# Swapping nanobody side chains against RsfS

A tryptophan sits on a strand of the ribosomal silencing factor RsfS, its broad ring within reach of a nanobody's loops. The target is this protein, from Planctomycetota, or possibly one domain of it. The structures and binding outcomes described here all come from computation, with no experimental measurement behind them.

Target sequence: MAKTKNTAHSTTAPGCKNAAQSPSAVGADSQALAVRFAKLAQERNAEDILVLDLRGVSPITNFFVIGTGTSSRQIAALADELQSLGKELDNKVWKSAGLGVGDWVVLDFVDVVVHLFNQDLRKHYDLELIWGEAPRIDWNG

Starting nanobody: EVQLVESGGGLVQAGESLRLSCAASGSLEDVNYIGWYRQPPGKQREGVAAILPLDLIIYAESVKGRFAISKANAKNTVYLQMNSLRPEDTAVYYCKVLKGRESYWGQGTQVTVSS

Predicted starting complex, target first:
């Protein structure tokens, strides 16, 4: 019955601040977060950085931030810095994958998901083909 | 090395459903990416659905709400449930996995949807 309100997903879970909220506020905040992550990746010399707007494409997140590193050490260091930046911005990483290997690291901040690839894997995946219609955000302005 | 074999394609009427299977010769537990792609007649291959790390699932806009990707690790099998099929879904469907630094493709299975 009346427990179908979605507030139970977000307001009752400790440490889960960005779940089901006012969509306009979350959308605006998450774009800024994605841009901050892209700029940090650039500062750490990641290559081929893209910010994809998934808000008309997929319900799983609002934005992907995609970058390419030249070594596992660079990717790991950048991943650590991205996690610290997210925490500083009150957007602590929720889940992560690939940190020990450093070939494809995924950091899930709920409304933004960061993908860090080494160069071989970046060429190997067709993420842009699946989301070829997703708008790209101009993050370098 | 991973070998992939798709099955479950066939001829169906618009509005019907099919479930495609992709059987892998090895474990899918350490796979970084699992995707379904399709090649419609006379067109380029396009992405349909994918399972990314952290079990993040994404769909092409044209199939969103109608198709569902899943995996059964115990069976080393990936599925694509296709509901409310349309003539535009007619294509050869392929599965793809990435394991380590290598990608592997199946041979494809034909899906034909008539009106």
């Amino acid at each position: 019955m009346a427990k179908t309100k979605n507030t139970a997903h977000s307001t009752t879970a400790p440490g889960c601040k960005n779940a089901a909220q006012s969509p306009s506020a979350v959308g605006a905040d998450s774009q800024a977060l994605a841009v901050r992550f892209a700029k940090l990746a650039q500062e750490r010399n990641a290559e081929d950085i893209l910010v994809l707007d998934l808000r008309g494409v997929s319900p799983i997140t609002n934005f992907f931030v995609i970058g390419t590193g030249t070594s596992s050490r660079q990717i790991a260091a950048l991943a650590d810095e991205l996690q610290s930046l997210g925490k500083e911005l009150d957007n602590k990483v929720w889940k992560s994958a690939g940190l020990g290997v450093g070939d494809w690291v995924v950091l899930d901040f709920v409304d933004v998901v960061v993908h860090l690839f080494n160069q071989d894997l970046r060429k190997h995946y067709d993420l842009e083909l699946i989301w070829g219609e997703a708008p790209r955000i101009d993050w370098n302005g | 090395e991973v070998q992939l074999v798709e099955s479950g394609g066939g001829l169906v009427q618009a509005g019907e459903s099919l479930r495609l299977s992709c059987a892998a010769s090895g474990s899918l537990e350490d796979v970084n990416y699992i995707g379904w792609y399709r090649q419609p007649p006379g067109k380029q291959r396009e992405g349909v659905a994918a399972i990314l790390p952290l079990d993040l699932i994404i769909y092409a806009e044209s199939v969103k709400g109608r198709f569902a990707i899943s995996k059964a690790n115990a069976k080393n099998t990936v599925y694509l449930q296709m509901n409310s099929l349309r003539p535009e879904d007619t294509a050869v469907y392929y599965c793809k996995v990435l394991k380590g630094r290598e990608s592997y493709w199946g041979q494809g299975t034909q899906v034909t949807v008539s009106s």

Residues are numbered sequentially along each chain, without an antibody numbering scheme. The tryptophan is the target's W104. Around it, the site includes strand residues F64, V106 and V113 and helical residues such as H124, Y125 and I130. Every swap is in the binder, and each variant is made from the best design so far.

## A50V and L56I

With A50V and L56I, both in CDR2, predicted binding is about the same. Binder A50 only grazes target I130, and valine finds no steady partner. Isoleucine at 56 rests against target V113, as leucine did, while binder L98 loses touch with target H124. Neither swap is kept.

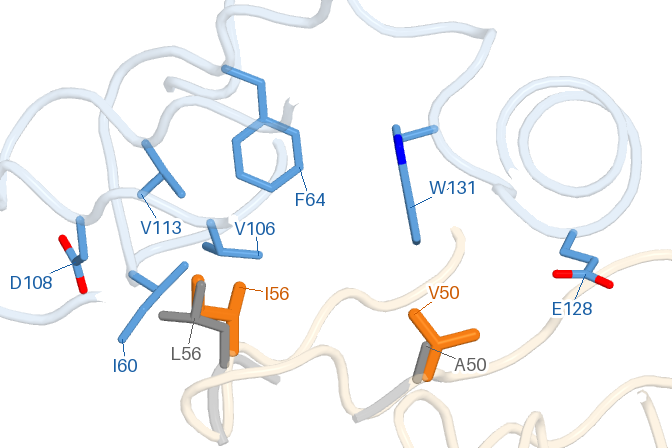
A50V and L56I, with old side chains in gray, new ones in orange, and target residues including I60, F64 and V113 in blue. In every panel, a dashed line is a polar contact in that particular model; the text goes by what most predictions agree on, which may be fewer bonds.

## L56I and L98M

By the model's reckoning, pairing L56I with L98M in CDR3 gives a stronger binder. Binder I56 now reaches target I60 and F64 as well as V113, a nonpolar patch suited to a branched hydrocarbon. Binder M98 keeps leucine's contacts with target H124 and Y125 but gives up L121. The broader packing at 56 may help, though neither swap can take the credit alone. Both are carried forward.

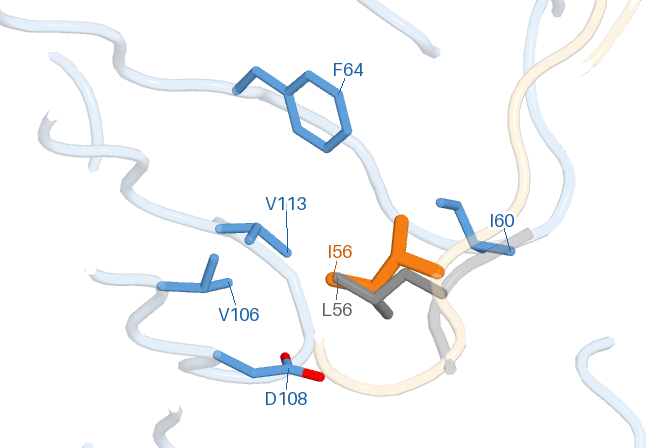
L56I beside target I60, F64, V106 and V113.

## A50V

Against the best design so far, A50V alone loses on predicted affinity. Valine presses against target I130, which the binder's alanine only brushed. Closer nonpolar contact often helps, so one possible reading is that this spot has little room to spare. Alanine stays.

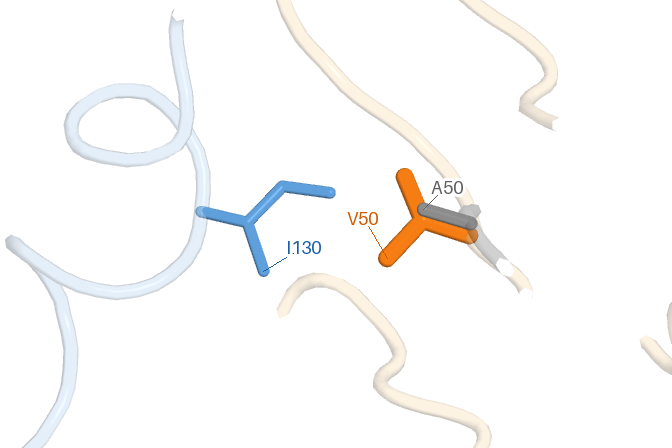
A50V beside target I130.

## P53L and I56P

The variant with P53L and I56P, both in CDR2, is predicted to perform far worse. Binder P53 had lain against target W104 and V106, and I56 against I60, F64 and V113. The variant cannot be placed reliably, so its contacts are unknown. Moving a rigid proline within the loop could change its shape, but the two effects cannot be separated. Both swaps are dropped.

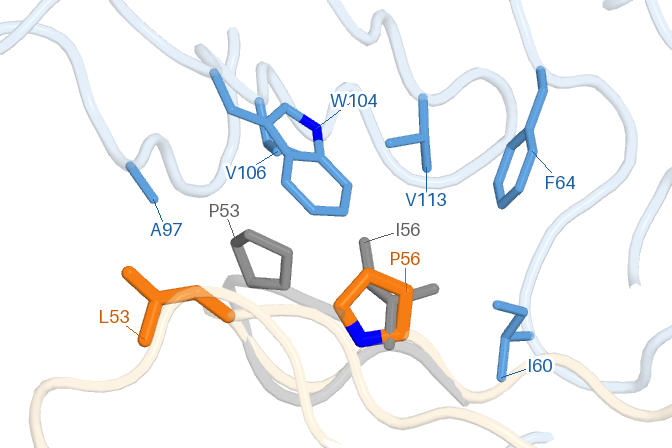
P53L and I56P, laid onto the earlier design's pose, near target F64, W104, V106 and V113.

## N32D

The N32D variant, altered in CDR1, shows roughly unchanged binding in the model. The binder's asparagine hydrogen-bonds to target Y125, whereas the similarly sized but charged aspartate merely skims W104. Binder M98 also loses contact with Y125. These losses cost surprisingly little, suggesting that the hydrogen bond is dispensable here. N32 is retained.

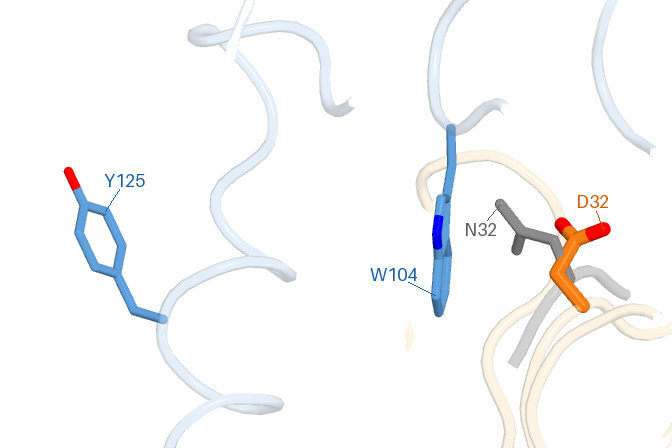
N32D near target W104 and Y125.

## Y33A

Predicted binding after Y33A, also in CDR1, is far stronger. The binder's tyrosine touched target W104 and L127, and alanine keeps only W104.

The gains appear elsewhere. In the binder's framework, Y37 meets target I130, and G47 forms a backbone-to-backbone hydrogen bond with target L129. In CDR3, binder K96 hydrogen-bonds to the backbone of target Y125. The bulky ring may have been keeping these surfaces apart. This variant becomes the best design so far.

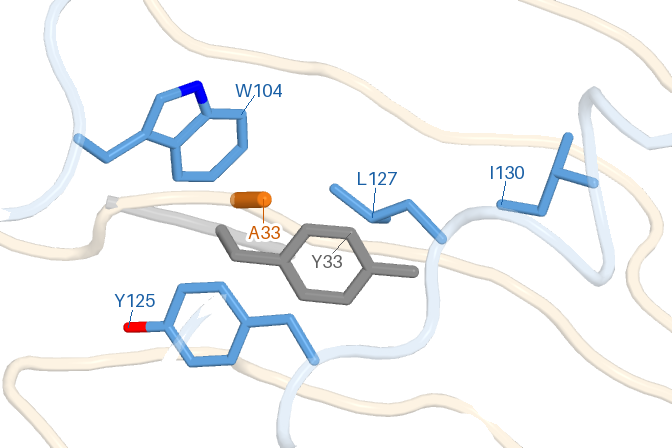
Y33A with target W104, Y125, L127 and I130.

## S103V

S103V, in CDR3, sharply reduces predicted binding. The binder's serine hydrogen-bonds to target H124 through both side chain and backbone. Valine still touches the histidine, but those bonds are gone. It has no hydroxyl, and its branching may also displace the backbone, so nonpolar contact seems a poor substitute. Serine stays.

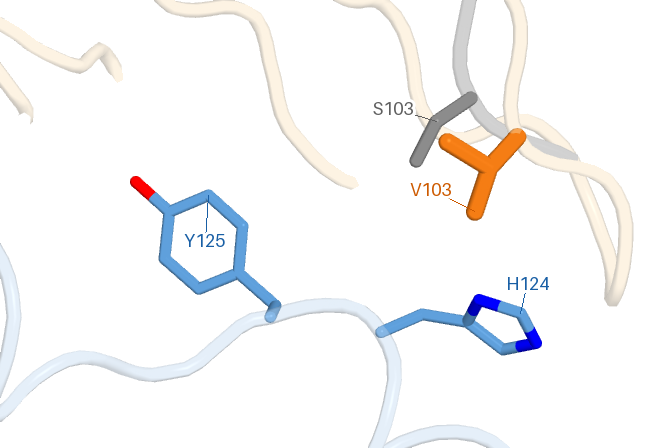
S103V beside target H124 and Y125.

## A50V and P53L

The model rates A50V with P53L as a much weaker binder. Leucine at 53 keeps proline's partners, target W104 and V106, and valine at 50 leans on target I130. Binder Y59 gains a backbone hydrogen bond with target V57, but binder Y37 loses I130. Valine may be crowding out that framework contact, although leucine's share of the loss is unknown. Neither swap is kept.

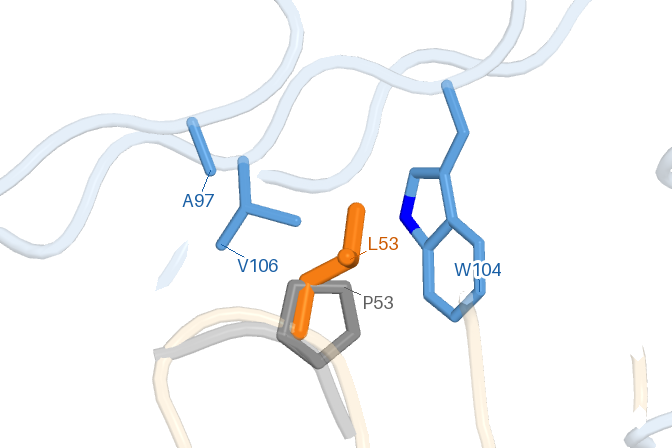
P53L beside target A97, W104 and V106.

## L54V and R101K

Combining L54V in CDR2 with R101K in CDR3 loses heavily on predicted affinity. Binder L54 spans target K95, S96, A97 and V106, while the shorter valine reaches only K95 and S96. Lysine at 101 makes a salt bridge to target D120 and a backbone hydrogen bond to H124, residues that arginine only brushes in this comparison.

Elsewhere, binder G47 and K96 lose their hydrogen bonds, and binder M98 leaves target L127. The shortened reach at 54 is a plausible cause, but it is not tested alone. Both swaps are discarded.

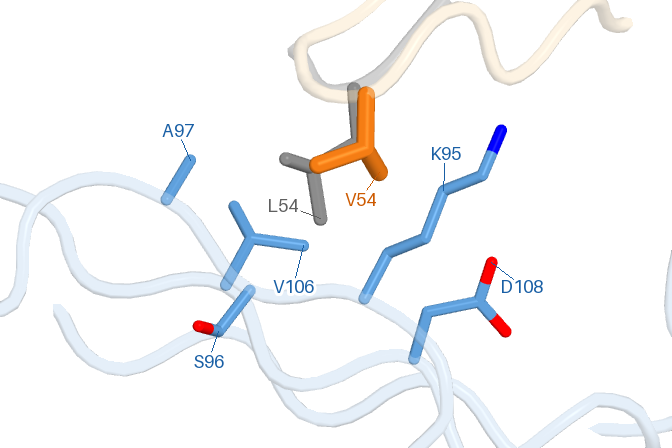
L54V, with the old binder laid onto the new pose, near target K95, S96, A97 and V106.

## A50V

A50V alone, now in a design carrying A33, is predicted to perform far worse. Valine again gains contact with target I130, but binder Y37 loses it. Binder L52 also parts from target L127, and binder I58 from target W131. A little extra bulk appears to unsettle the surrounding packing, and this swap could by itself account for the loss seen alongside P53L. It is not kept.

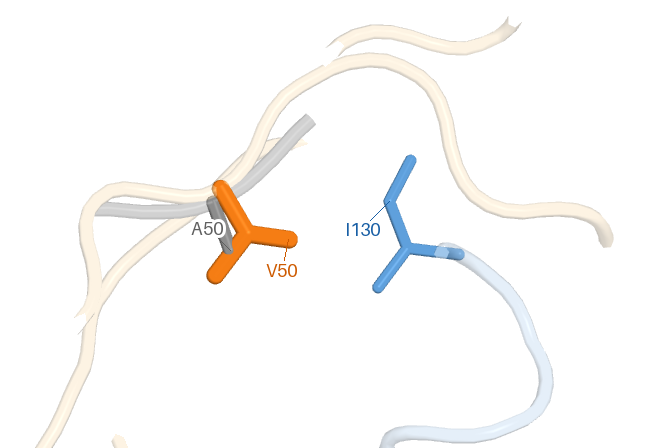
A50V next to target I130.

## A50K

The A50K variant shows far poorer modelled binding. Where the binder's alanine sat lightly by target I130, lysine brings a long, charged side chain, and no trustworthy arrangement of the complex emerges. Both size and charge could be unwelcome, though there are no contacts to confirm it. Alanine remains.

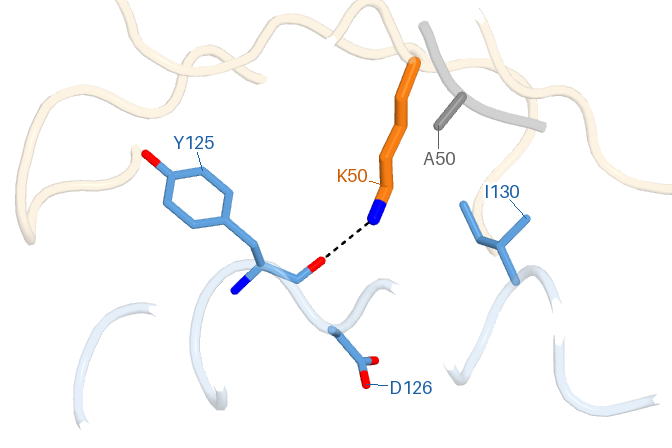
A50K near target Y125, D126 and I130.

## A50F and D55S

Binding after A50F and D55S, both in CDR2, is computed to be much weaker. Binder position 55 has no steady target contact as either aspartate or serine. Phenylalanine at 50 meets target I130 more fully than alanine, but binder Y37 loses I130, G47 loses its bond to target L129, and L52 loses target L127. The resemblance to A50V suggests crowding, although D55S cannot be cleared. Both are dropped.

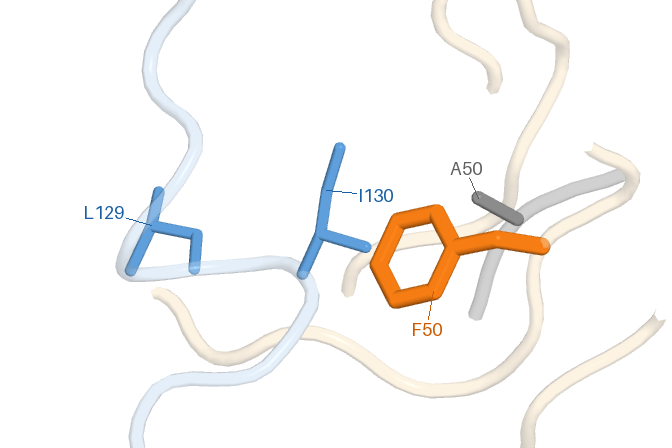
A50F beside target L129 and I130.

## L52Q

L52Q, in CDR2, greatly lowers predicted binding. The binder's leucine nestles among target F64, W104 and L127. Glutamine leaves that cluster, hydrogen-bonding to target Y125 and touching W131. Binder M98 gains target H124, but binder N32 and K96 lose their hydrogen bonds to Y125. A polar amide probably cannot replace leucine among these oily side chains, so L52 stays.

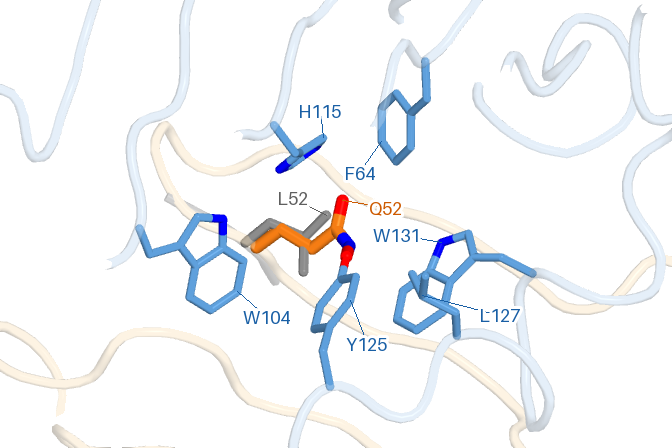
L52Q among target F64, W104, Y125, L127 and W131.

## P53K

In the model, P53K in CDR2 makes a stronger binder. Lysine preserves proline's contacts with target W104 and V106, adds A97, and hydrogen-bonds to the W104 backbone. It likely suits this spot because its hydrocarbon stem can lie along nonpolar surface while its amine reaches a polar partner. The swap is carried forward.

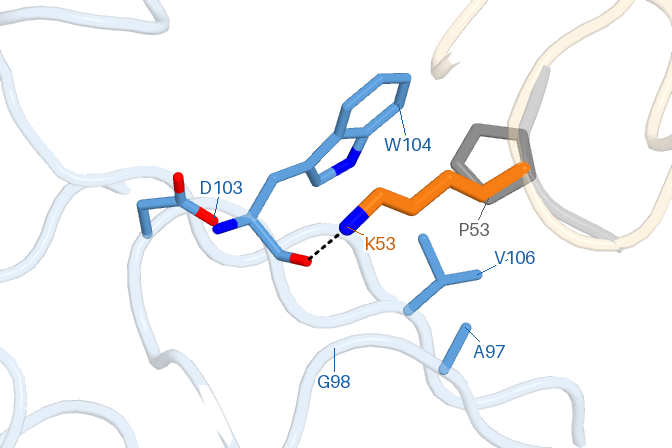
P53K beside target A97, W104 and V106.

## R101H

Against the best design so far, R101H in CDR3 roughly ties on predicted affinity. The binder's arginine here forms a salt bridge with target D120. Histidine trades that for contact with target L121 and keeps the backbone hydrogen bond to H124. The salt bridge therefore seems replaceable. R101 is retained.

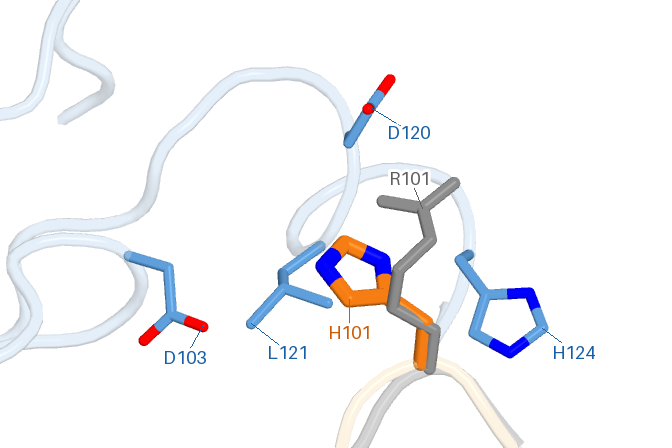
R101H near target D120, L121 and H124.

## The best design overall

The P53K variant, which also carries Y33A, L56I and L98M, is the best overall. It is predicted to bind far better than the starting nanobody, with a confidently modelled interface.

Final sequence: EVQLVESGGGLVQAGESLRLSCAASGSLEDVNAIGWYRQPPGKQREGVAAILKLDIIIYAESVKGRFAISKANAKNTVYLQMNSLRPEDTAVYYCKVMKGRESYWGQGTQVTVSS

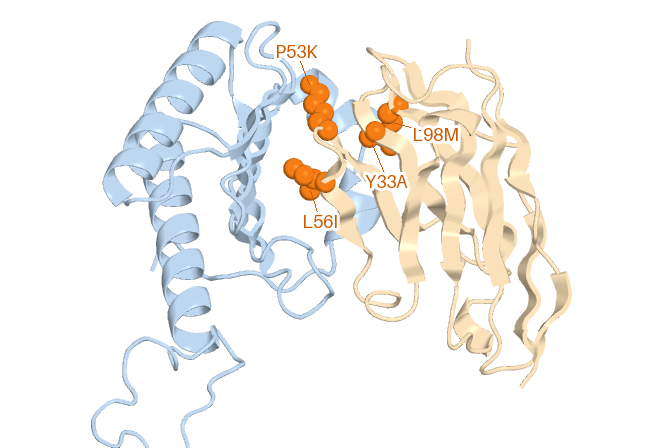
The whole final complex, with the target in pale blue, the binder in pale orange, and side chains that differ from the start as orange spheres.

## What RsfS wants from a binder

The predictions favor a CDR2 that covers the target's nonpolar strand surface. Binder L52 fits among target F64, W104 and L127, and binder K53 combines packing with a bond to the target's W104 backbone. Leucine at binder 54 and isoleucine at 56 extend that cover, though neither position is tested alone.

They also favor alanine at binder 33 and 50. Small side chains there seem to let framework Y37 and G47 settle against target I130 and L129. Along target H124 and Y125, CDR3 supplies hydrogen bonds and the packing of M98. Serine is preferred over valine at binder 103, although it is not among the final model's contacts. Binder 32 tolerates aspartate, and 101 tolerates histidine.

The changes to avoid, on these predictions, are bulk at binder 33 or 50, glutamine at 52, valine at 103 and, less certainly, proline at 56 or a shorter side chain at 54. Judge each swap by the whole interface, since gaining one contact can cost others nearby.